# Side chain by side chain: a minibinder against a HigA2-like protein

Our starting design is an 83-residue minibinder that lays one strand along a strand of its target, with two helices packed alongside. The target is a viral HigA2-like helix-turn-helix domain-containing protein.

Target: MHKSKLNISDTLRSEIKQQETTTRKLASDVGLHQPQISKVLTGTNYQIDTLIKVLDGLGLEIQLTKKGGE

Starting design: SRIERMVAQNGDVEAVADQILPDLRAGEILRGLATAFVVAIRPRPPTGLSTRGRARADSEVMRPHLIELVREIGRRRAAAANQ

Structure prediction before any mutation:
């Protein structure tokens, strides 16, 4: 069984579609430009601060679980 | 070594993390986190807090992990600088 691999692009695209929002509205909501959101959605080189803002605007959070702890 | 100099001058990893985060690419940070953590994205659970309190809780959860990441990146950059 392989460890789950984070697929940020697919997760975010699905959430945007499910919430019936747009990259333009999301950019406005979180104080970003639309191209910054597009880079996150395509997996193109982007900064972690951009990802954190996008997650916050979609009501998502990063969850970190310590490896081998339990 | 740039991270090491900033930490040595300030002595505050949290301040260094805040100054360095705009310079770091998400791929570098996520790869670093994945060495010690399983990284996942999930819907924010209801906490019973107000909207303002909820936002603070998310920030407080991420801060310790980002600090540990800065320390690890600093160790890796120092090793690379000796190369």
């Amino acid at each position: 069984m392989h460890k789950s691999k984070l697929n940020i692009s697919d997760t975010l695209r699905s959430e945007i579609k499910q919430q019936e929002t747009t990259t333009r509205k999301l950019a406005s909501d979180v104080g970003l430009h639309q191209p910054q959101i597009s880079k996150v959605l395509t997996g193109t080189n982007y900064q972690i601060d951009t990802l954190i803002k996008v997650l916050d605007g979609l009501g998502l959070e990063i969850q970190l679980t310590k490896k081998g702890g339990e | 070594s740039r991270i090491e100099r900033m930490v040595a001058q300030n002595g505050d990893v949290e301040a260094v993390a805040d100054q360095i985060l705009p310079d770091l690419r998400a791929g570098e940070i996520l790869r670093g986190l994945a060495t010690a953590f399983v990284v996942a994205i999930r819907p924010r659970p209801p906490t019973g807090l107000s909207t303002r309190g909820r936002a603070r809780a998310d920030s407080e959860v991420m801060r310790p992990h980002l600090i540990e990441l800065v320390r690890e990146i600093g160790r890796r950059r120092a090793a690379a600088a000796n190369q």

Every structure and every effect on binding here comes from a computer's assessment of the interface, with nothing measured.

Binder residues 36 to 44 make a ladder of backbone hydrogen bonds with the target, from K67 down to G59. Binder I41 settles among target L6, I8, T11, L55 and L60, while binder A26 and I29 cover target I48. We compare each design with the parent, meaning the best design so far.

## A36W

A36W is predicted to render the binder neither more nor less potent at binding. This position ends the helix before the binder's strand and bonds to target K67 backbone to backbone, which tryptophan does just as alanine does. We keep the parent.

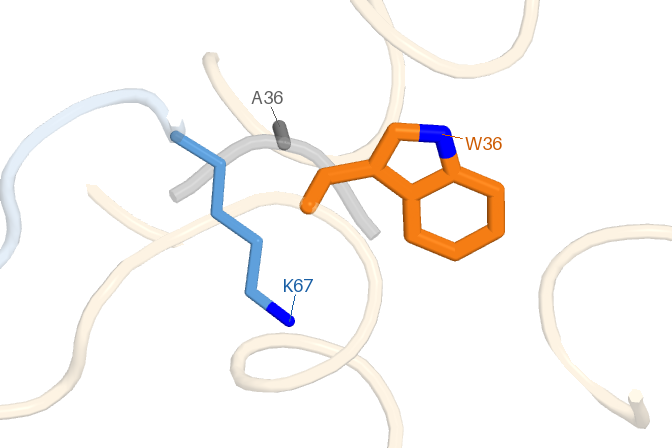
A36W beside target K67, with the old side chain in gray, the new one in orange and the target in blue. In every panel, a dashed line is a polar contact in that particular model; some don't hold up in repeat predictions, and the text doesn't count them.

## M62V

Should the binder carry M62V, its affinity is expected to hold steady. From the binder's last helix, methionine reaches target I62, whereas valine meets target I52. One hydrophobic contact seems to replace another, and M62 stays.

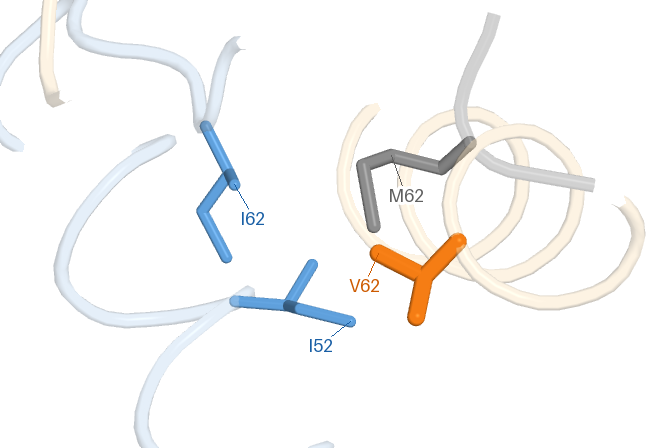
M62V with target I52 and I62.

## R25S

For R25S, the prediction is a binder likely much tighter than the parent. The arginine, in a loop, lies against target N45 and hydrogen-bonds to it; serine only grazes target N45 and Y46. Those contacts don't explain the gain, though a small polar residue may let the loop settle more comfortably. This design becomes the parent.

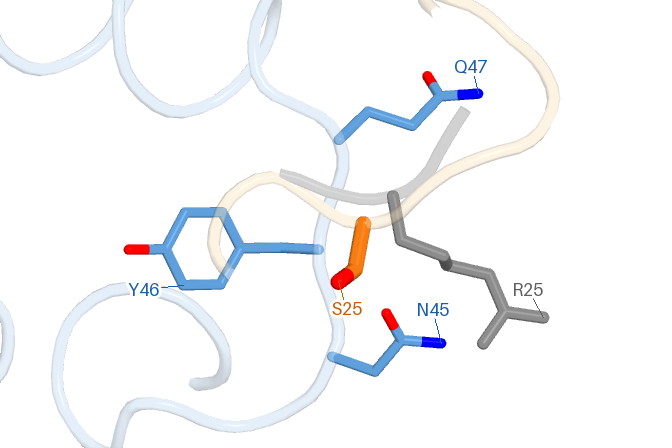
R25S near target N45, Y46 and Q47.

## E14D and R31D

Carrying E14D and R31D, the binder is predicted to bind worse than the parent. Neither helical position has a lasting target contact beforehand, and afterwards D31 merely brushes target H2. Aspartate's poor fit in helices may matter, but we cannot separate the two mutations. Both are dropped.

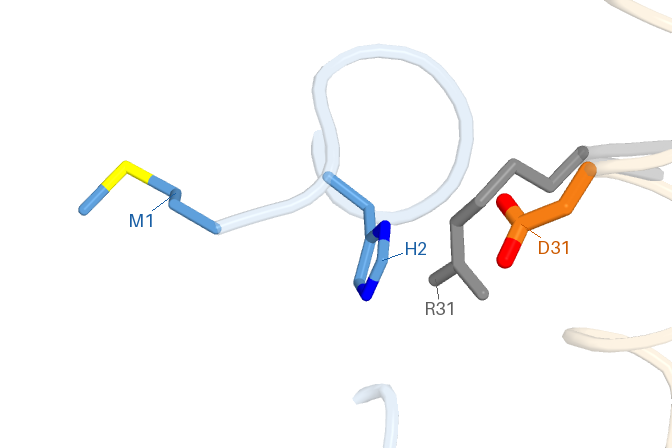
R31D near target M1 and H2.

## S25V

When S25V is introduced into the parent, modelled binding is greatly weakened. Valine rests against target N45, as arginine did. Notice that both residues make more contact than serine and fare much worse, which suggests this loop has little use for bulk. We keep serine.

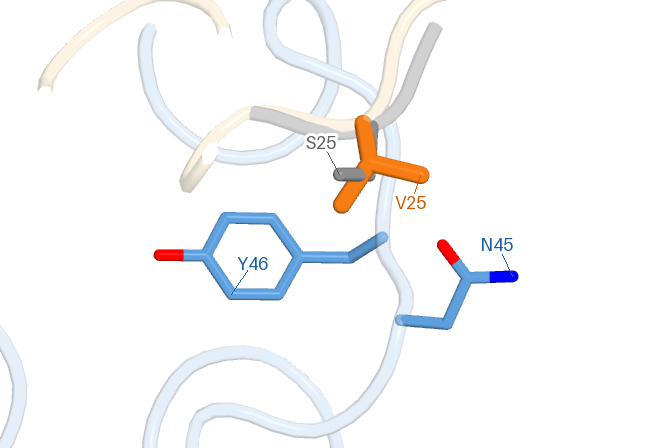
S25V beside target N45 and Y46.

## A36L and T51A

Together, A36L and T51A render the binder more potent in the prediction. Leucine preserves the backbone bond to target K67, and position 51, in the last helix, goes from no regular contact to a faint one with target D56. Elsewhere, binder I41 picks up target L6 and T11, and binder R44 picks up target L60. The strand may be better seated, though neither mutation can claim that alone. Both carry forward.

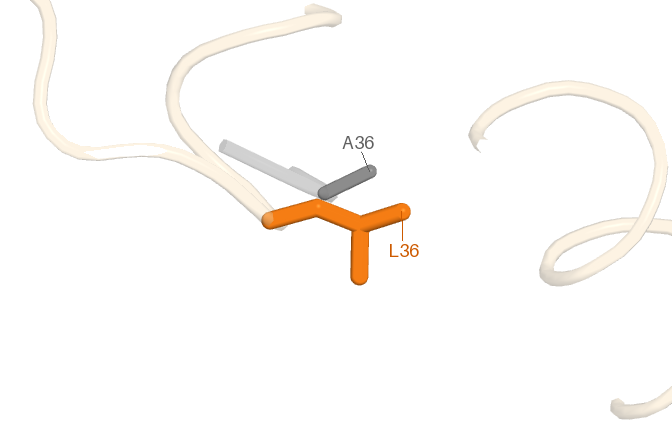
A close view of A36L.

## I29L and A34W

Should the binder carry I29L and A34W, its computed affinity falls sharply. Both sit in the helix before the strand. Leucine still meets target I48, while tryptophan keeps the backbone hydrogen bond to target K67 and adds contact with target K5. Either new shape might disturb how the helix sits, and we take neither.

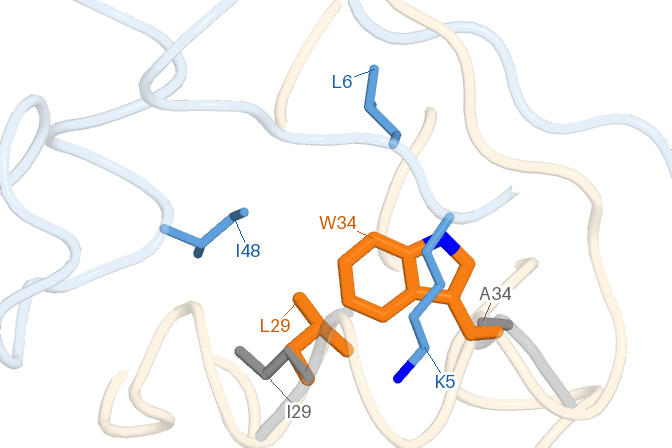
I29L and A34W with target K5, L6 and I48.

## A40E

With A40E, the computed verdict is a binder likely on par with the parent. This strand position pairs with target Q63 through its backbone, before and after, so the side chain appears to matter little. The parent stands.

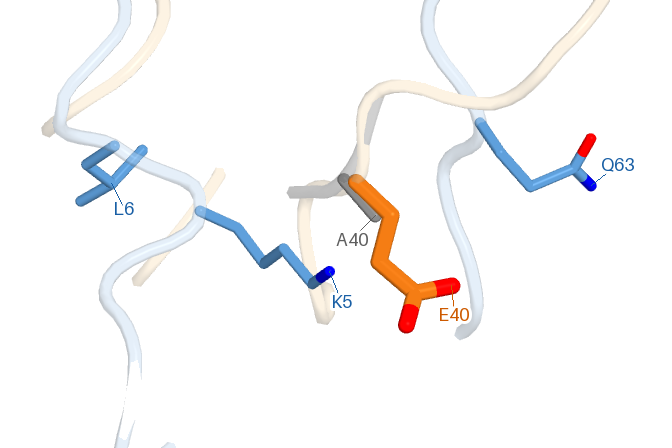
A40E with target K5, L6 and Q63.

## M62Y and E68W

Carrying M62Y and E68W in its last helix, the binder is expected to bind far worse than the parent. Here methionine only skims target I48, I62 and L64, whereas tyrosine presses against I52, I62 and L64. Tryptophan stays against target K66 but gives up glutamate's salt bridge. Crowding, the lost charge pair or both could be responsible, and we set the design aside.

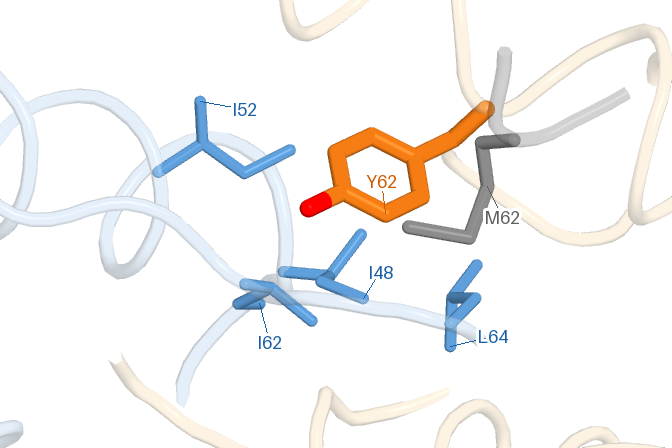
M62Y among target I48, I52, I62 and L64.

## E68Y

When E68Y goes into the parent, predicted binding is essentially unchanged. Tyrosine also touches target K66 without a salt bridge, so that bridge looks dispensable. This points toward bulk as the previous design's trouble, without telling us at which position. E68 stays.

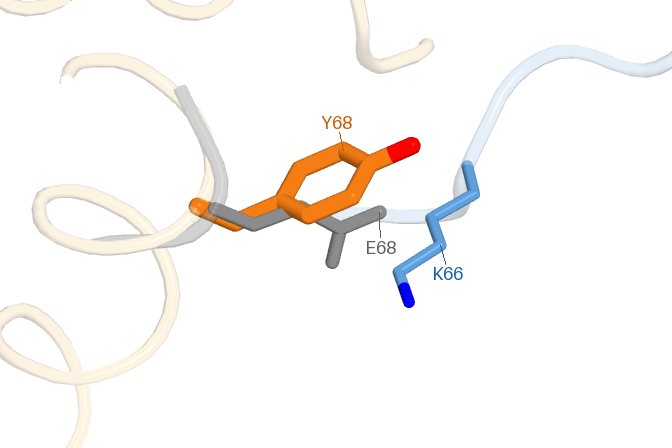
E68Y beside target K66.

## V38D

V38D leaves the modelled binder about as potent as before. Aspartate, like valine, pairs with target T65 through the backbone. As at position 40, the strand accepts a negative charge where the main chain seems to do the work. We retain valine.

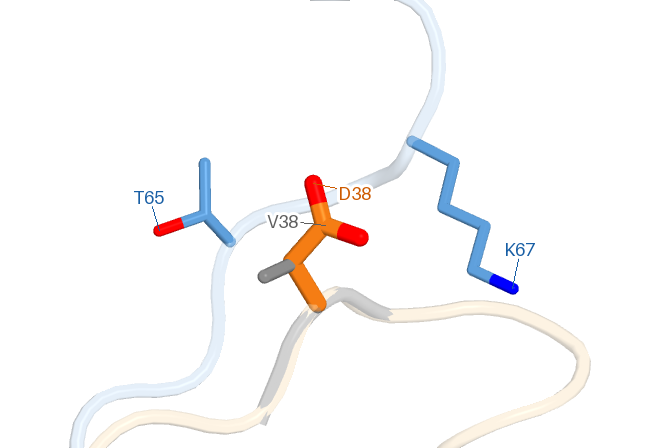
V38D with target T65 and K67.

## V38L and I41K

Should the strand carry V38L and I41K, predicted affinity drops steeply, and the binder can no longer be placed reliably on the target. In the parent, V38 pairs with target T65, and I41 nestles among target L6, T11, L55 and L60. Since position 38 tolerates aspartate, a charged lysine in that greasy pocket is the likelier culprit, although it is not tested alone. Neither mutation is kept.

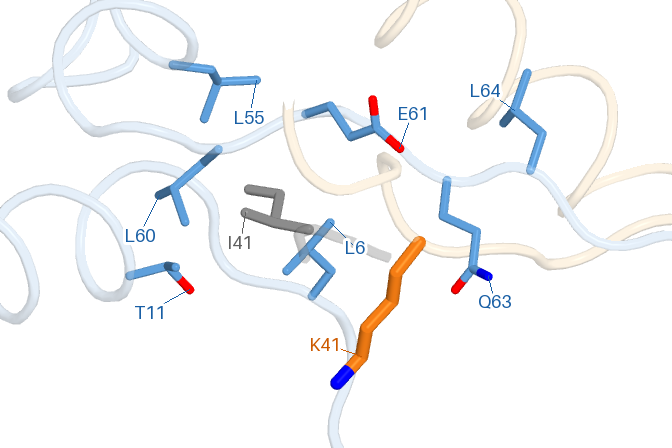
I41K laid onto the parent's pose, with nearby target residues including L6, T11, L55 and L60.

## L36D

For L36D, the call is a binder predicted to be far looser than the parent. The backbone bond to target K67 survives, while binder E68 loses its hold on target K66. Given E68Y, the lost salt bridge is an unlikely explanation by itself. Alanine, tryptophan and leucine are all tolerated here, so this helix end may prefer a nonpolar residue. Leucine remains.

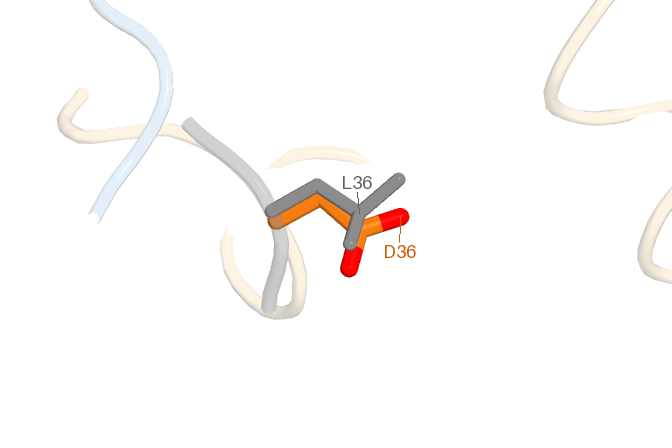
A close view of L36D.

## A34T

Carrying A34T, the modelled binder binds much worse than the parent. Its backbone still bonds to target K67, but binder L33 comes away from target L64, and binder R44 from target L60. Threonine branches close to the backbone and may distort the helix. Both designs that enlarge position 34 fare badly, and we keep alanine.

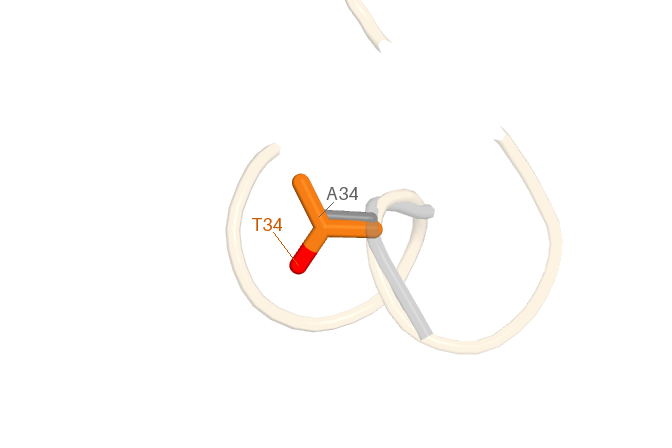
A close view of A34T.

## I29M

When I29M is introduced, computed binding is weakened. Methionine covers target I48 as isoleucine does, but target L64 loses binder L33 and gains binder M62. Perhaps the more flexible side chain holds the helix less precisely. Isoleucine stays.

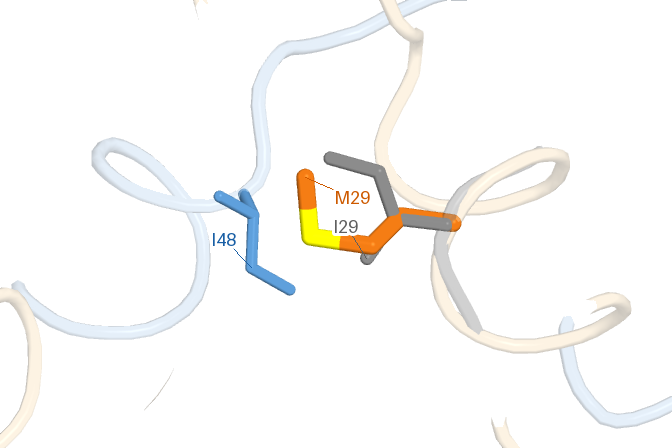
I29M against target I48.

## D58Q

D58Q is predicted to render the binder more potent. Aspartate, in the last helix, touches target I52 but puts its negative charge near target E61. Glutamine keeps the I52 contact, lies against E61 and hydrogen-bonds to the backbone of target I62; binder P45 also comes to meet E61. Relief of repulsion and the new bond plausibly both help, and we adopt the mutation.

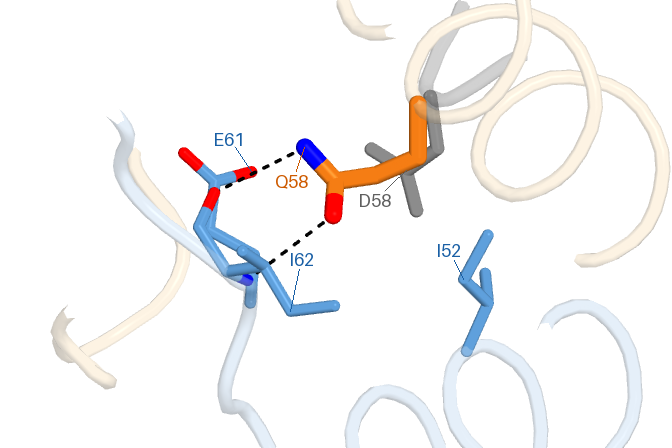
D58Q with target I52, E61 and I62.

## R25S, A36L, T51A and D58Q together

The best design overall carries these four mutations. It has a confidently modelled interface and is predicted to bind far better than the starting design.

Final design: SRIERMVAQNGDVEAVADQILPDLSAGEILRGLATLFVVAIRPRPPTGLSARGRARAQSEVMRPHLIELVREIGRRRAAAANQ

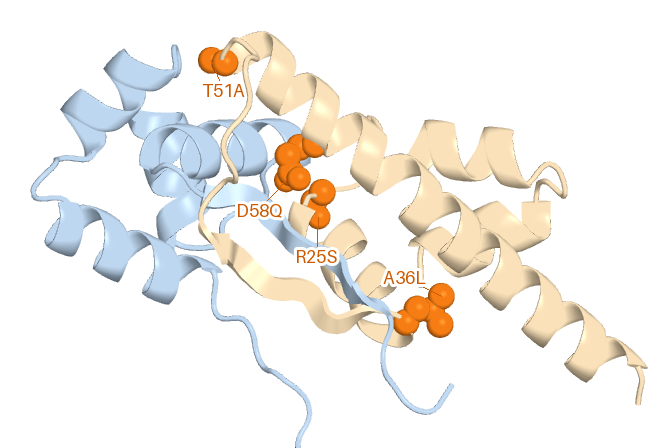
The whole final complex, with the target in pale blue, the binder in pale orange and the mutated side chains as orange spheres.

So what does this target want? The predictions favor a binder strand that pairs with target residues 59 to 67, with hydrophobic F37, V39 and I41 against the target's leucines, and R42 and R44 answering target E61 and D56. Binder positions 38 and 40 bond through the backbone and tolerate acidic side chains, and position 68 can do without its salt bridge.

Around that strand, they favor a small serine at binder position 25, isoleucine at 29 over target I48, alanine at 34, a nonpolar residue at 36 and a neutral hydrogen-bonding glutamine at 58. Leucine 36 and alanine 51 are supported as a pair. The predictions argue against larger residues at 25 and 34 and against aspartate at 36 or 58. Less certainly, because those mutations come in pairs, they also advise against a charge at 41 and large aromatics at both 62 and 68.